# Side-chain recognition between a minibinder and a YdhG-like domain

The target was a YdhG-like domain-containing protein from Oceanospirillaceae.

Target sequence: MSDSWKPVTYVQLINLMSHNESQLEESFRPFWNAIRLPAAELWQQHPWGNEGCGFWVLATAGRHCIYYNDLTEGFSVGQFERWGHIINYQKSKAGLQHAIDSLLQQEPLTESA

Starting binder sequence: LSGLTEAQLRKRLRELRRMRRRIDRPLAFDYEGAAREHARTLRRNSRGARRFIIREYRRYLAALRAI

Computed backbone of the complex, before any changes:
């Protein structure tokens, strides 16, 4: 199933981000700017992204990340231990505001090392 | 802040506390070589966000205490 999909293009991603960022509540904007990566990064997600595809990771906070899930067309919260590799997958059709709220409701992960 | 209910003020205070917790911890990936420059930028950006969050928390707390 993974060989029939690929992530949105960078242009599509920028449009999605612009739209969703414009809908953020005022108090969320500084927080988002603090955790947002300088540039979105394409991280492979096994097994769905093994063929050179992956998910666009937009932000990190501790060992959590926010990424766009092209399969469900939504922003999701993920976990990672190694940079560039999402270890948990969540289905989401949610917008960015909801994903940030979900991140804030989760307990910060403790450093393993 | 005029027009917010007690429930809305308390919700915002919880959100602001959670935001502060998330940005008071440094990024956990500084041992990943490729991520170090990103971590430096994010730490710099966090200083401004932290000031804003603290200021907003105090504002909302004062509003809650006034009702």

All structures and binding effects described here were predicted by computation, and none was measured in an experiment.

## Helix 2 opposite target Pro30

With the starting binder as the template, A49Y sent computed binding sharply down. Binder Ala49, on helix 2, had rested against target Pro30, whereas the tyrosine design could not be placed reliably on the target. A phenol ring probably needed more room than this site offered.

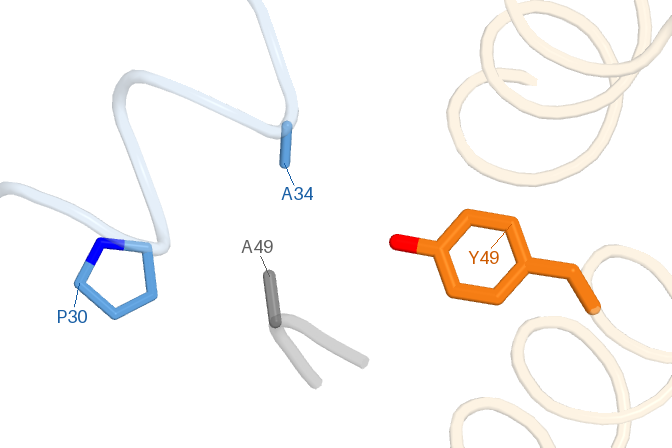
A49Y overlaid on the template's pose, with the old side chain in gray, the new one in orange, and target Pro30 and Ala34 in blue. These views use one predicted model apiece and draw its polar contacts as dashes; the text follows the consensus of the predictions, so the two can differ.

A49W was also computed to be unfavorable, though less severely. Alanine's contact with target Pro30 again gave way to an uncertain pose. Both results suggested a tight site, although size alone could not explain why the larger tryptophan cost less. Ala49 stayed in the template.

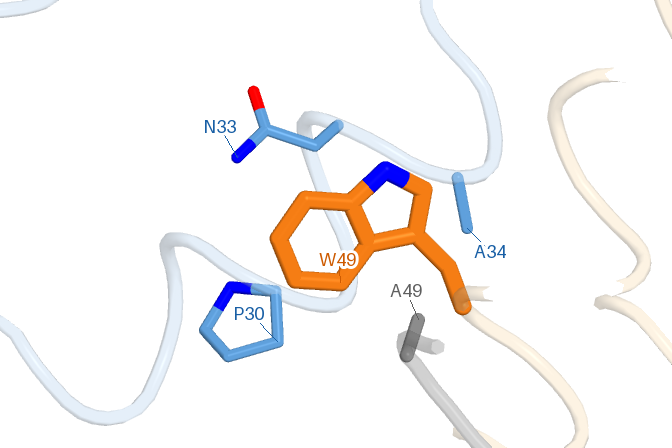
A49W beside target Pro30, Asn33 and Ala34.

## Helix 1 and the connecting loop

Together, R12F and E32Y were computed to be strongly unfavorable. On helix 1, binder Arg12 had formed a salt bridge with target Glu25 and a hydrogen bond to target Ser27, while Glu32, in the binder's loop, only grazed target Arg82. Phenylalanine could supply neither polar interaction, a plausible cause, but the design had no dependable pose and the mutations were not separated.

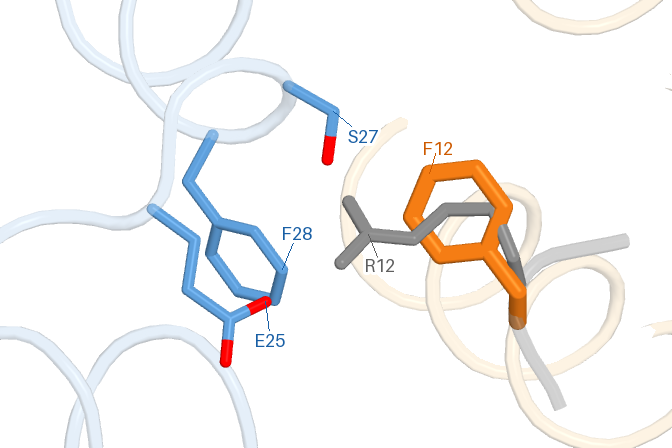
R12F overlaid on the template's pose, near target Glu25, Ser27 and Phe28.

Computed binding went up with R18E and F29M, and this design became the template. Binder Glu18 only brushed target Leu104, where arginine had packed, and Met29 made no steady contact in place of phenylalanine's with target Phe80. Elsewhere, binder Arg22 reached target Leu104, and binder Tyr31 hydrogen-bonded to the backbone of target Gly62. The benefit may therefore have been indirect, and neither mutation could be credited alone.

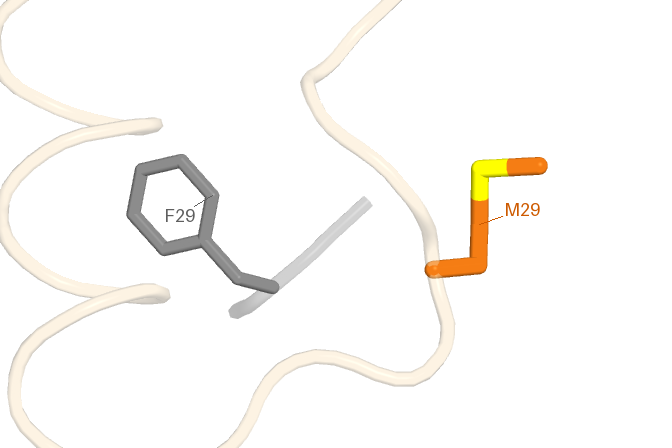
F29M, with the earlier binder overlaid on the new pose and no target residue near enough to be drawn.

## The surfaces around target Pro30 and Phe31

F52S with E56A drove computed binding far down. Binder Phe52 had covered target Ser27 and Pro30, while binder Glu56 scarcely reached that serine. No reliable pose emerged. Aromatic rings pack well against proline, so removing the ring was the likelier cause, though an unproven one.

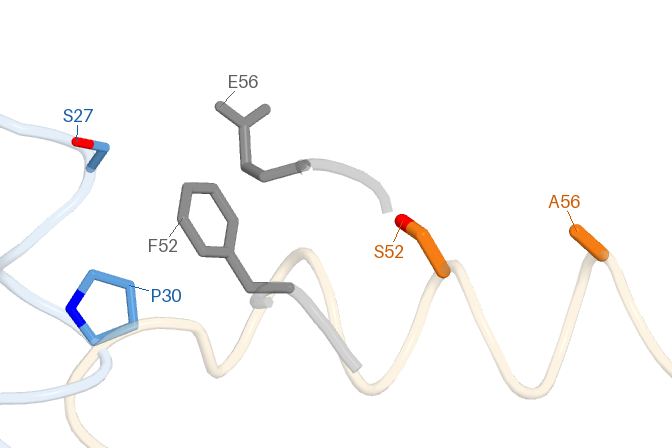
F52S and E56A overlaid on the template's pose, beside target Ser27 and Pro30.

R22F with F52W left computed binding about level, and the template was kept. Binder Phe22 gave up arginine's hydrogen bond to the backbone of target Leu103 but packed more widely, adding target His64, Leu103 and Pro108 to Phe31, Ala61 and Leu104. Binder Trp52 held target Pro30 but lost Ser27. A gain and a loss may have cancelled.

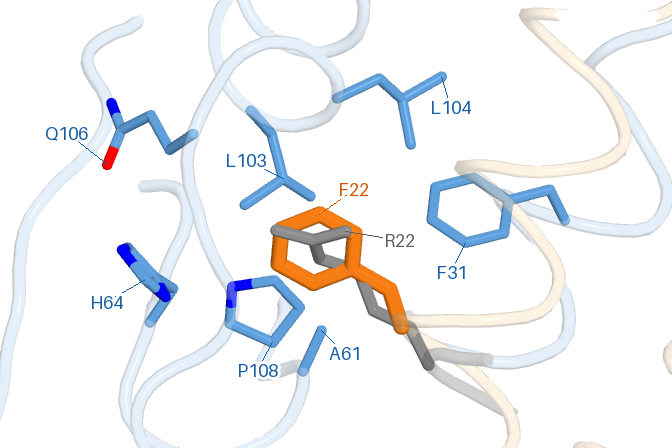
R22F among target Phe31, Ala61, His64, Leu103, Leu104 and Pro108.

R22M alone was computed to be favorable and entered the template. Binder Met22 kept arginine's contacts with target Phe31, Ala61 and Leu104, and packed against target Leu103 instead of bonding to its backbone. A flexible, uncharged chain probably suited this hydrophobic patch because it filled the space without the cost of partly burying a charge.

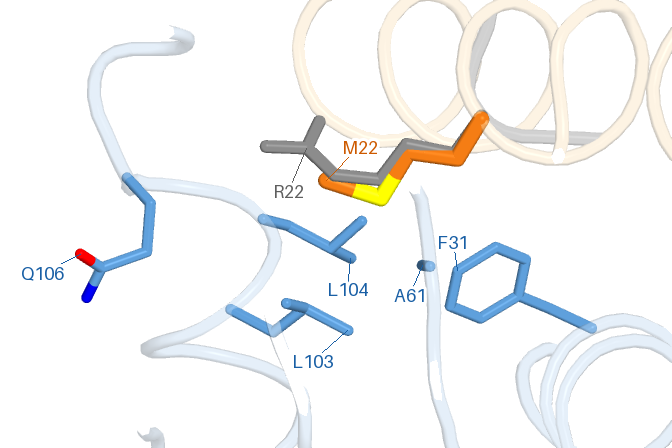
R22M among target Phe31, Ala61, Leu103 and Leu104.

On the new template, F52W brought computed binding down. Tryptophan retained phenylalanine's contact with target Pro30 but not with Ser27, and binder Ala49 also came away from that proline. The larger ring may have shifted helix 2, a cost that new hydrogen bonds from binder Arg12 and Arg21 apparently did not repay.

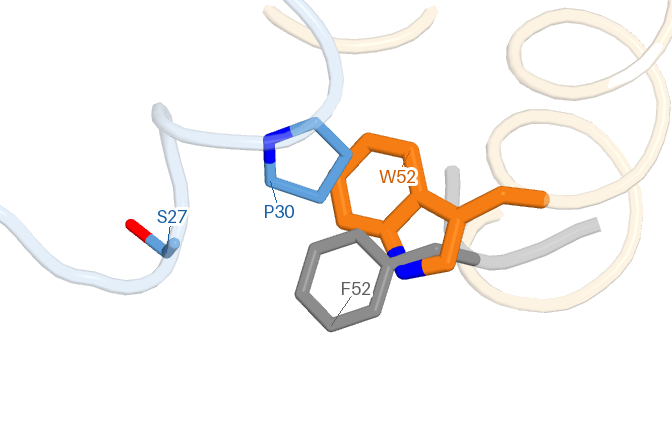
F52W beside target Ser27 and Pro30.

The pair R21Y and F52Y was computed to be unfavorable. Binder Tyr21 packed against and hydrogen-bonded to target Glu107, where arginine had lacked a steady partner, and Tyr52 preserved the contacts with target Ser27 and Pro30. These contacts did not explain the decline, and neither mutation was kept.

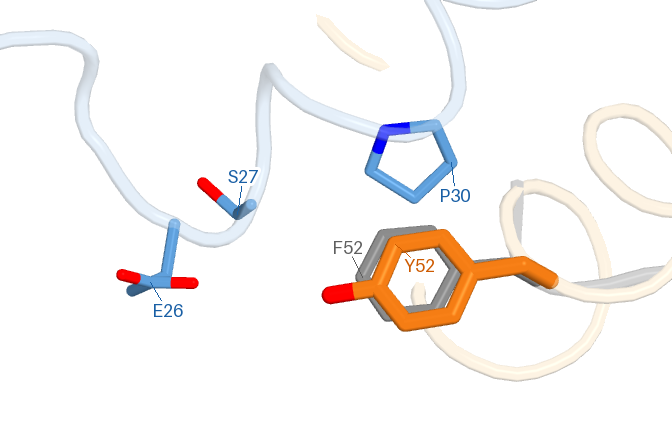
F52Y near target Glu26, Ser27 and Pro30.

## The target's loops and the region around its Ser27

With P26S and H38T, computed binding went up substantially, and both joined the template. Binder Pro26 had hardly met target Gly62, whereas serine hydrogen-bonded to its backbone. Binder Thr38 kept histidine's packing against target Pro38 and Trp83 but lost its hydrogen bond to target Glu41. The new bond, the removal of a proline from helix 1 or the more compact threonine could each have helped, and their shares remained unknown.

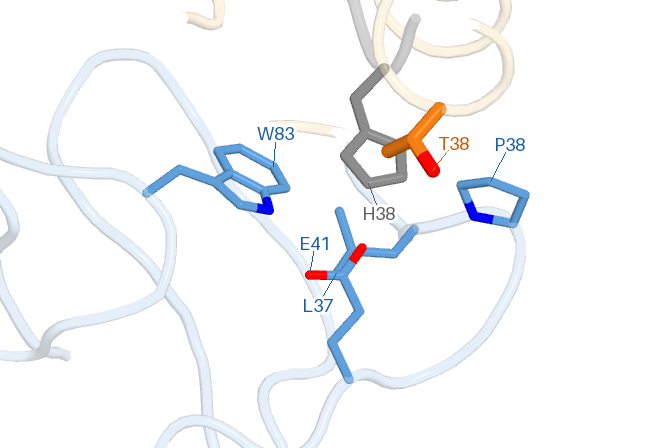
H38T among target Leu37, Pro38, Glu41 and Trp83.

R12E took computed binding steeply down. In this template, binder Arg12 lay against target Ser27 and donated a hydrogen bond to its backbone, but with glutamate the pose became uncertain. The shorter, acidic side chain could not donate that bond and may have been repelled by nearby target Glu25.

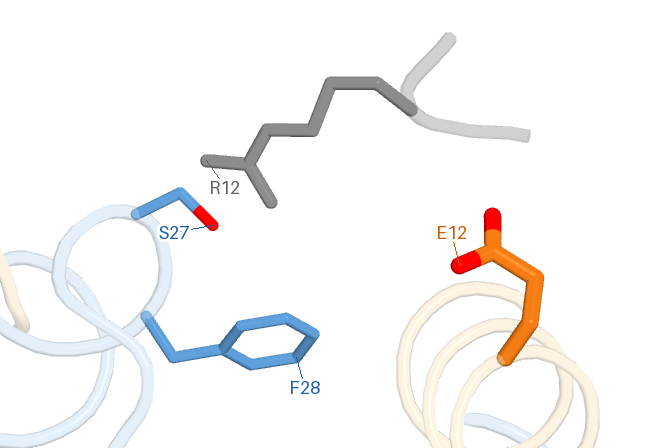
R12E overlaid on the template's pose, beside target Ser27 and Phe28.

The loop mutations E32V and A34M were computed to be unfavorable. As before, binder position 32 skimmed target Trp83 and position 34 packed against it. However, the template's salt bridge from binder Asp30 to target Arg63 disappeared, as did the packing of binder Met29 on target Phe80 and binder Thr38 on target Trp83. Although binder Tyr31 gained contact with target Gly62, the loop seemed to fit less well overall.

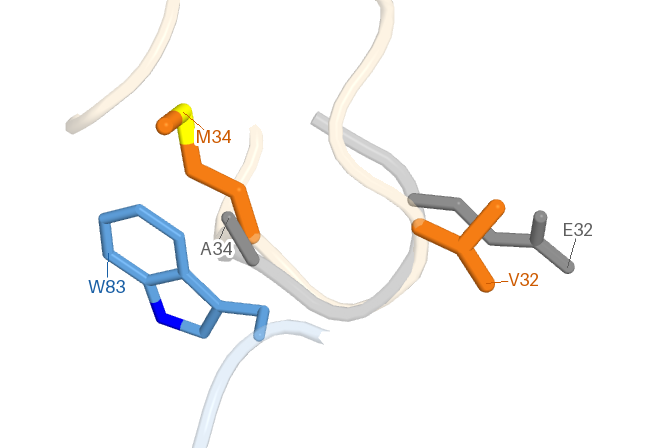
A34M and E32V beside target Trp83.

F52W, made on the template that now carried Ser26 and Thr38, was computed to be roughly neutral and was not adopted. Both rings contacted only target Pro30. Here phenylalanine had no contact with target Ser27 to lose, which may explain why the same mutation had been costlier earlier.

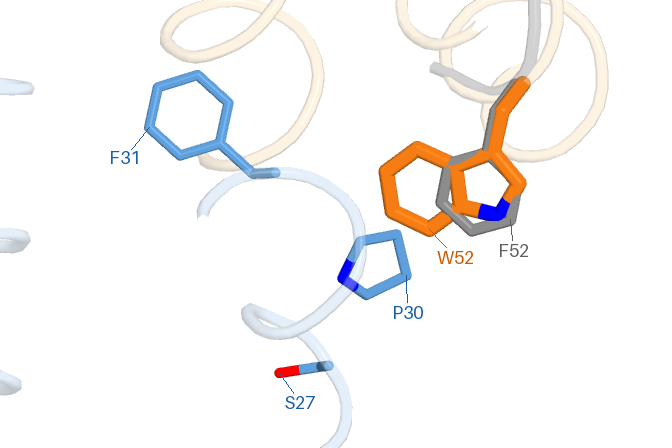
F52W near target Ser27, Pro30 and Phe31.

Computed binding held steady with E15Q and E32W, so the template stood. Binder Gln15 lay against target Phe28 as glutamate had, and Trp32, for all its bulk, remained at the fringe of target Trp83. The packing at position 15 appeared not to need a charge.

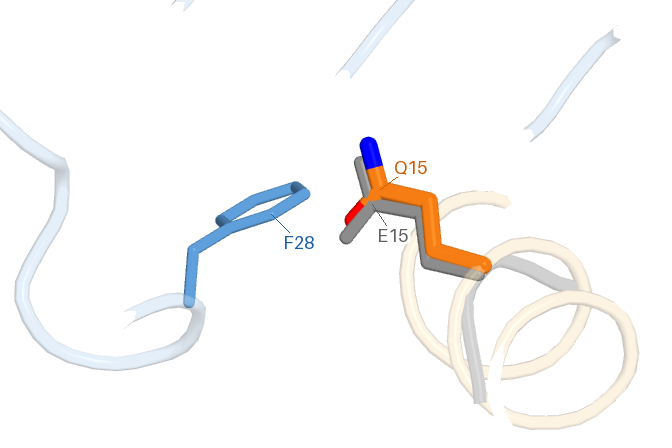
E15Q beside target Phe28.

## Helix 1 along target Ser27, Phe28 and Phe31

Combining R12Q with Y31I was computed to be highly unfavorable. Binder Arg12 had bonded to the backbone of target Ser27, and binder Tyr31 had leaned on target Trp83. The new design gave no trustworthy pose. Glutamine lacks arginine's reach and charge, and isoleucine lacks an aromatic face, so either mutation could have been responsible.

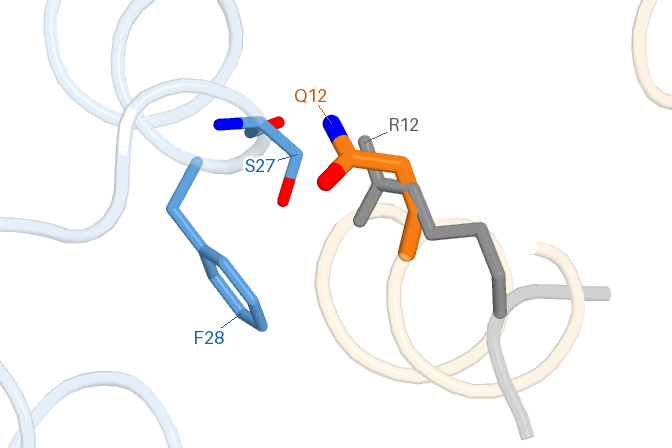
R12Q overlaid on the template's pose, near target Ser27 and Phe28.

M19E and N45T pushed computed binding far down. Binder Met19 had nestled among target Phe28, Phe31 and Leu104, and binder Asn45 had touched target Ala34. The mutated binder could not be positioned with confidence. A carboxylate among those hydrophobic residues would probably be costly, though the threonine may also have contributed.

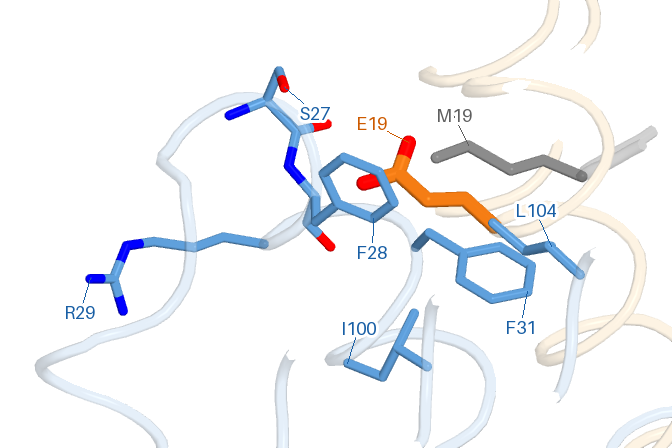
M19E overlaid on the template's pose, with target residues including Phe28, Phe31, Ile100 and Leu104.

R12K made little difference to computed binding, and arginine was retained. Lysine still hydrogen-bonded to target Ser27, though without arginine's packing or its bond to the backbone. Set against R12E, this suggested that a long, positively charged donor mattered more than the exact geometry.

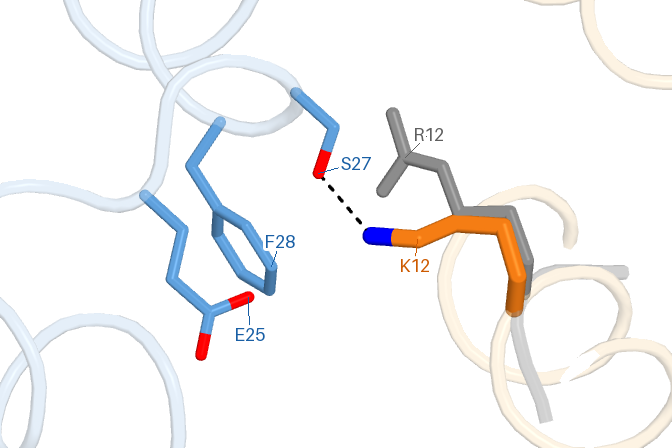
R12K near target Glu25, Ser27 and Phe28.

M19F was likewise computed to be about neutral and was not carried forward. Phenylalanine kept methionine's contacts with target Phe28, Phe31 and Leu104 and added Ser27, while binder Arg12 lost its bond to that serine's backbone. The site seemed to accept either hydrophobic shape.

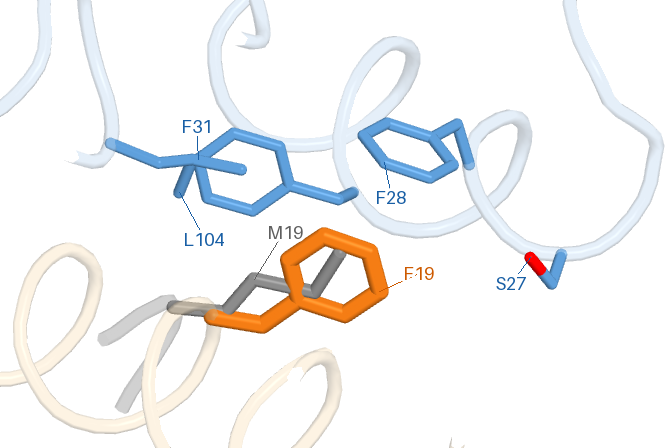
M19F among target Ser27, Phe28, Phe31 and Leu104.

With R12L and T41V, computed binding went down sharply. Binder Arg12 had engaged target Ser27 and binder Thr41 had packed against target Pro38, but the new pose was too uncertain to interpret. Valine roughly preserves threonine's shape, whereas leucine removes arginine's charge and hydrogen bonding, which pointed to position 12 without isolating it.

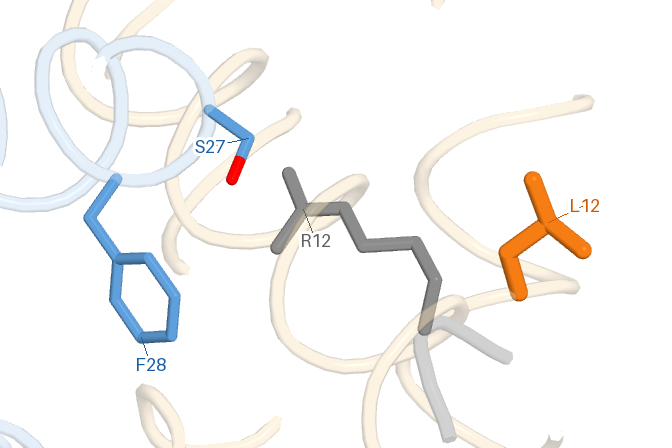
R12L overlaid on the template's pose, beside target Ser27 and Phe28.

## The interface as a whole

The best design carried R18E, R22M, P26S, F29M and H38T. Its computed binding was far above that of the starting binder, and its interface was predicted with confidence.

Best binder sequence: LSGLTEAQLRKRLRELREMRRMIDRSLAMDYEGAARETARTLRRNSRGARRFIIREYRRYLAALRAI

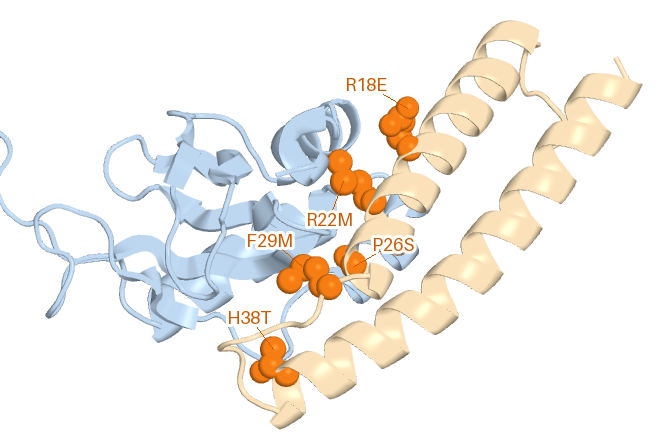
The whole complex, with the target in pale blue, the binder in pale orange and the side chains that differ from the start as orange spheres.

On binder helix 1, the predictions favored a long, positive side chain at position 12, arginine or lysine, facing target Ser27. They favored hydrophobic residues against the patch around target Phe31: methionine or phenylalanine at 19, and methionine over arginine at 22. On helix 2, they favored a small residue at 49 and an aromatic ring at 52 near target Pro30, where nothing tried surpassed phenylalanine.

Toward the target's loops, the preferred binder combined Ser26, bonded to the backbone of target Gly62, with Thr38 against target Pro38 and Trp83. These were supported only as a pair, as were binder Glu18 and Met29. The favored binder loop set Met29 against target Phe80, Asp30 against target Arg63, and Tyr31 and Ala34 against target Trp83.

The predictions argued against large aromatics at binder position 49 and an acid at 12. On the evidence of paired mutations, they also disfavored uncharged residues at 12, an acid at 19 and serine at 52. Added contacts alone did not reliably raise computed binding, and matching each side chain's size and polarity to its site appeared to matter more.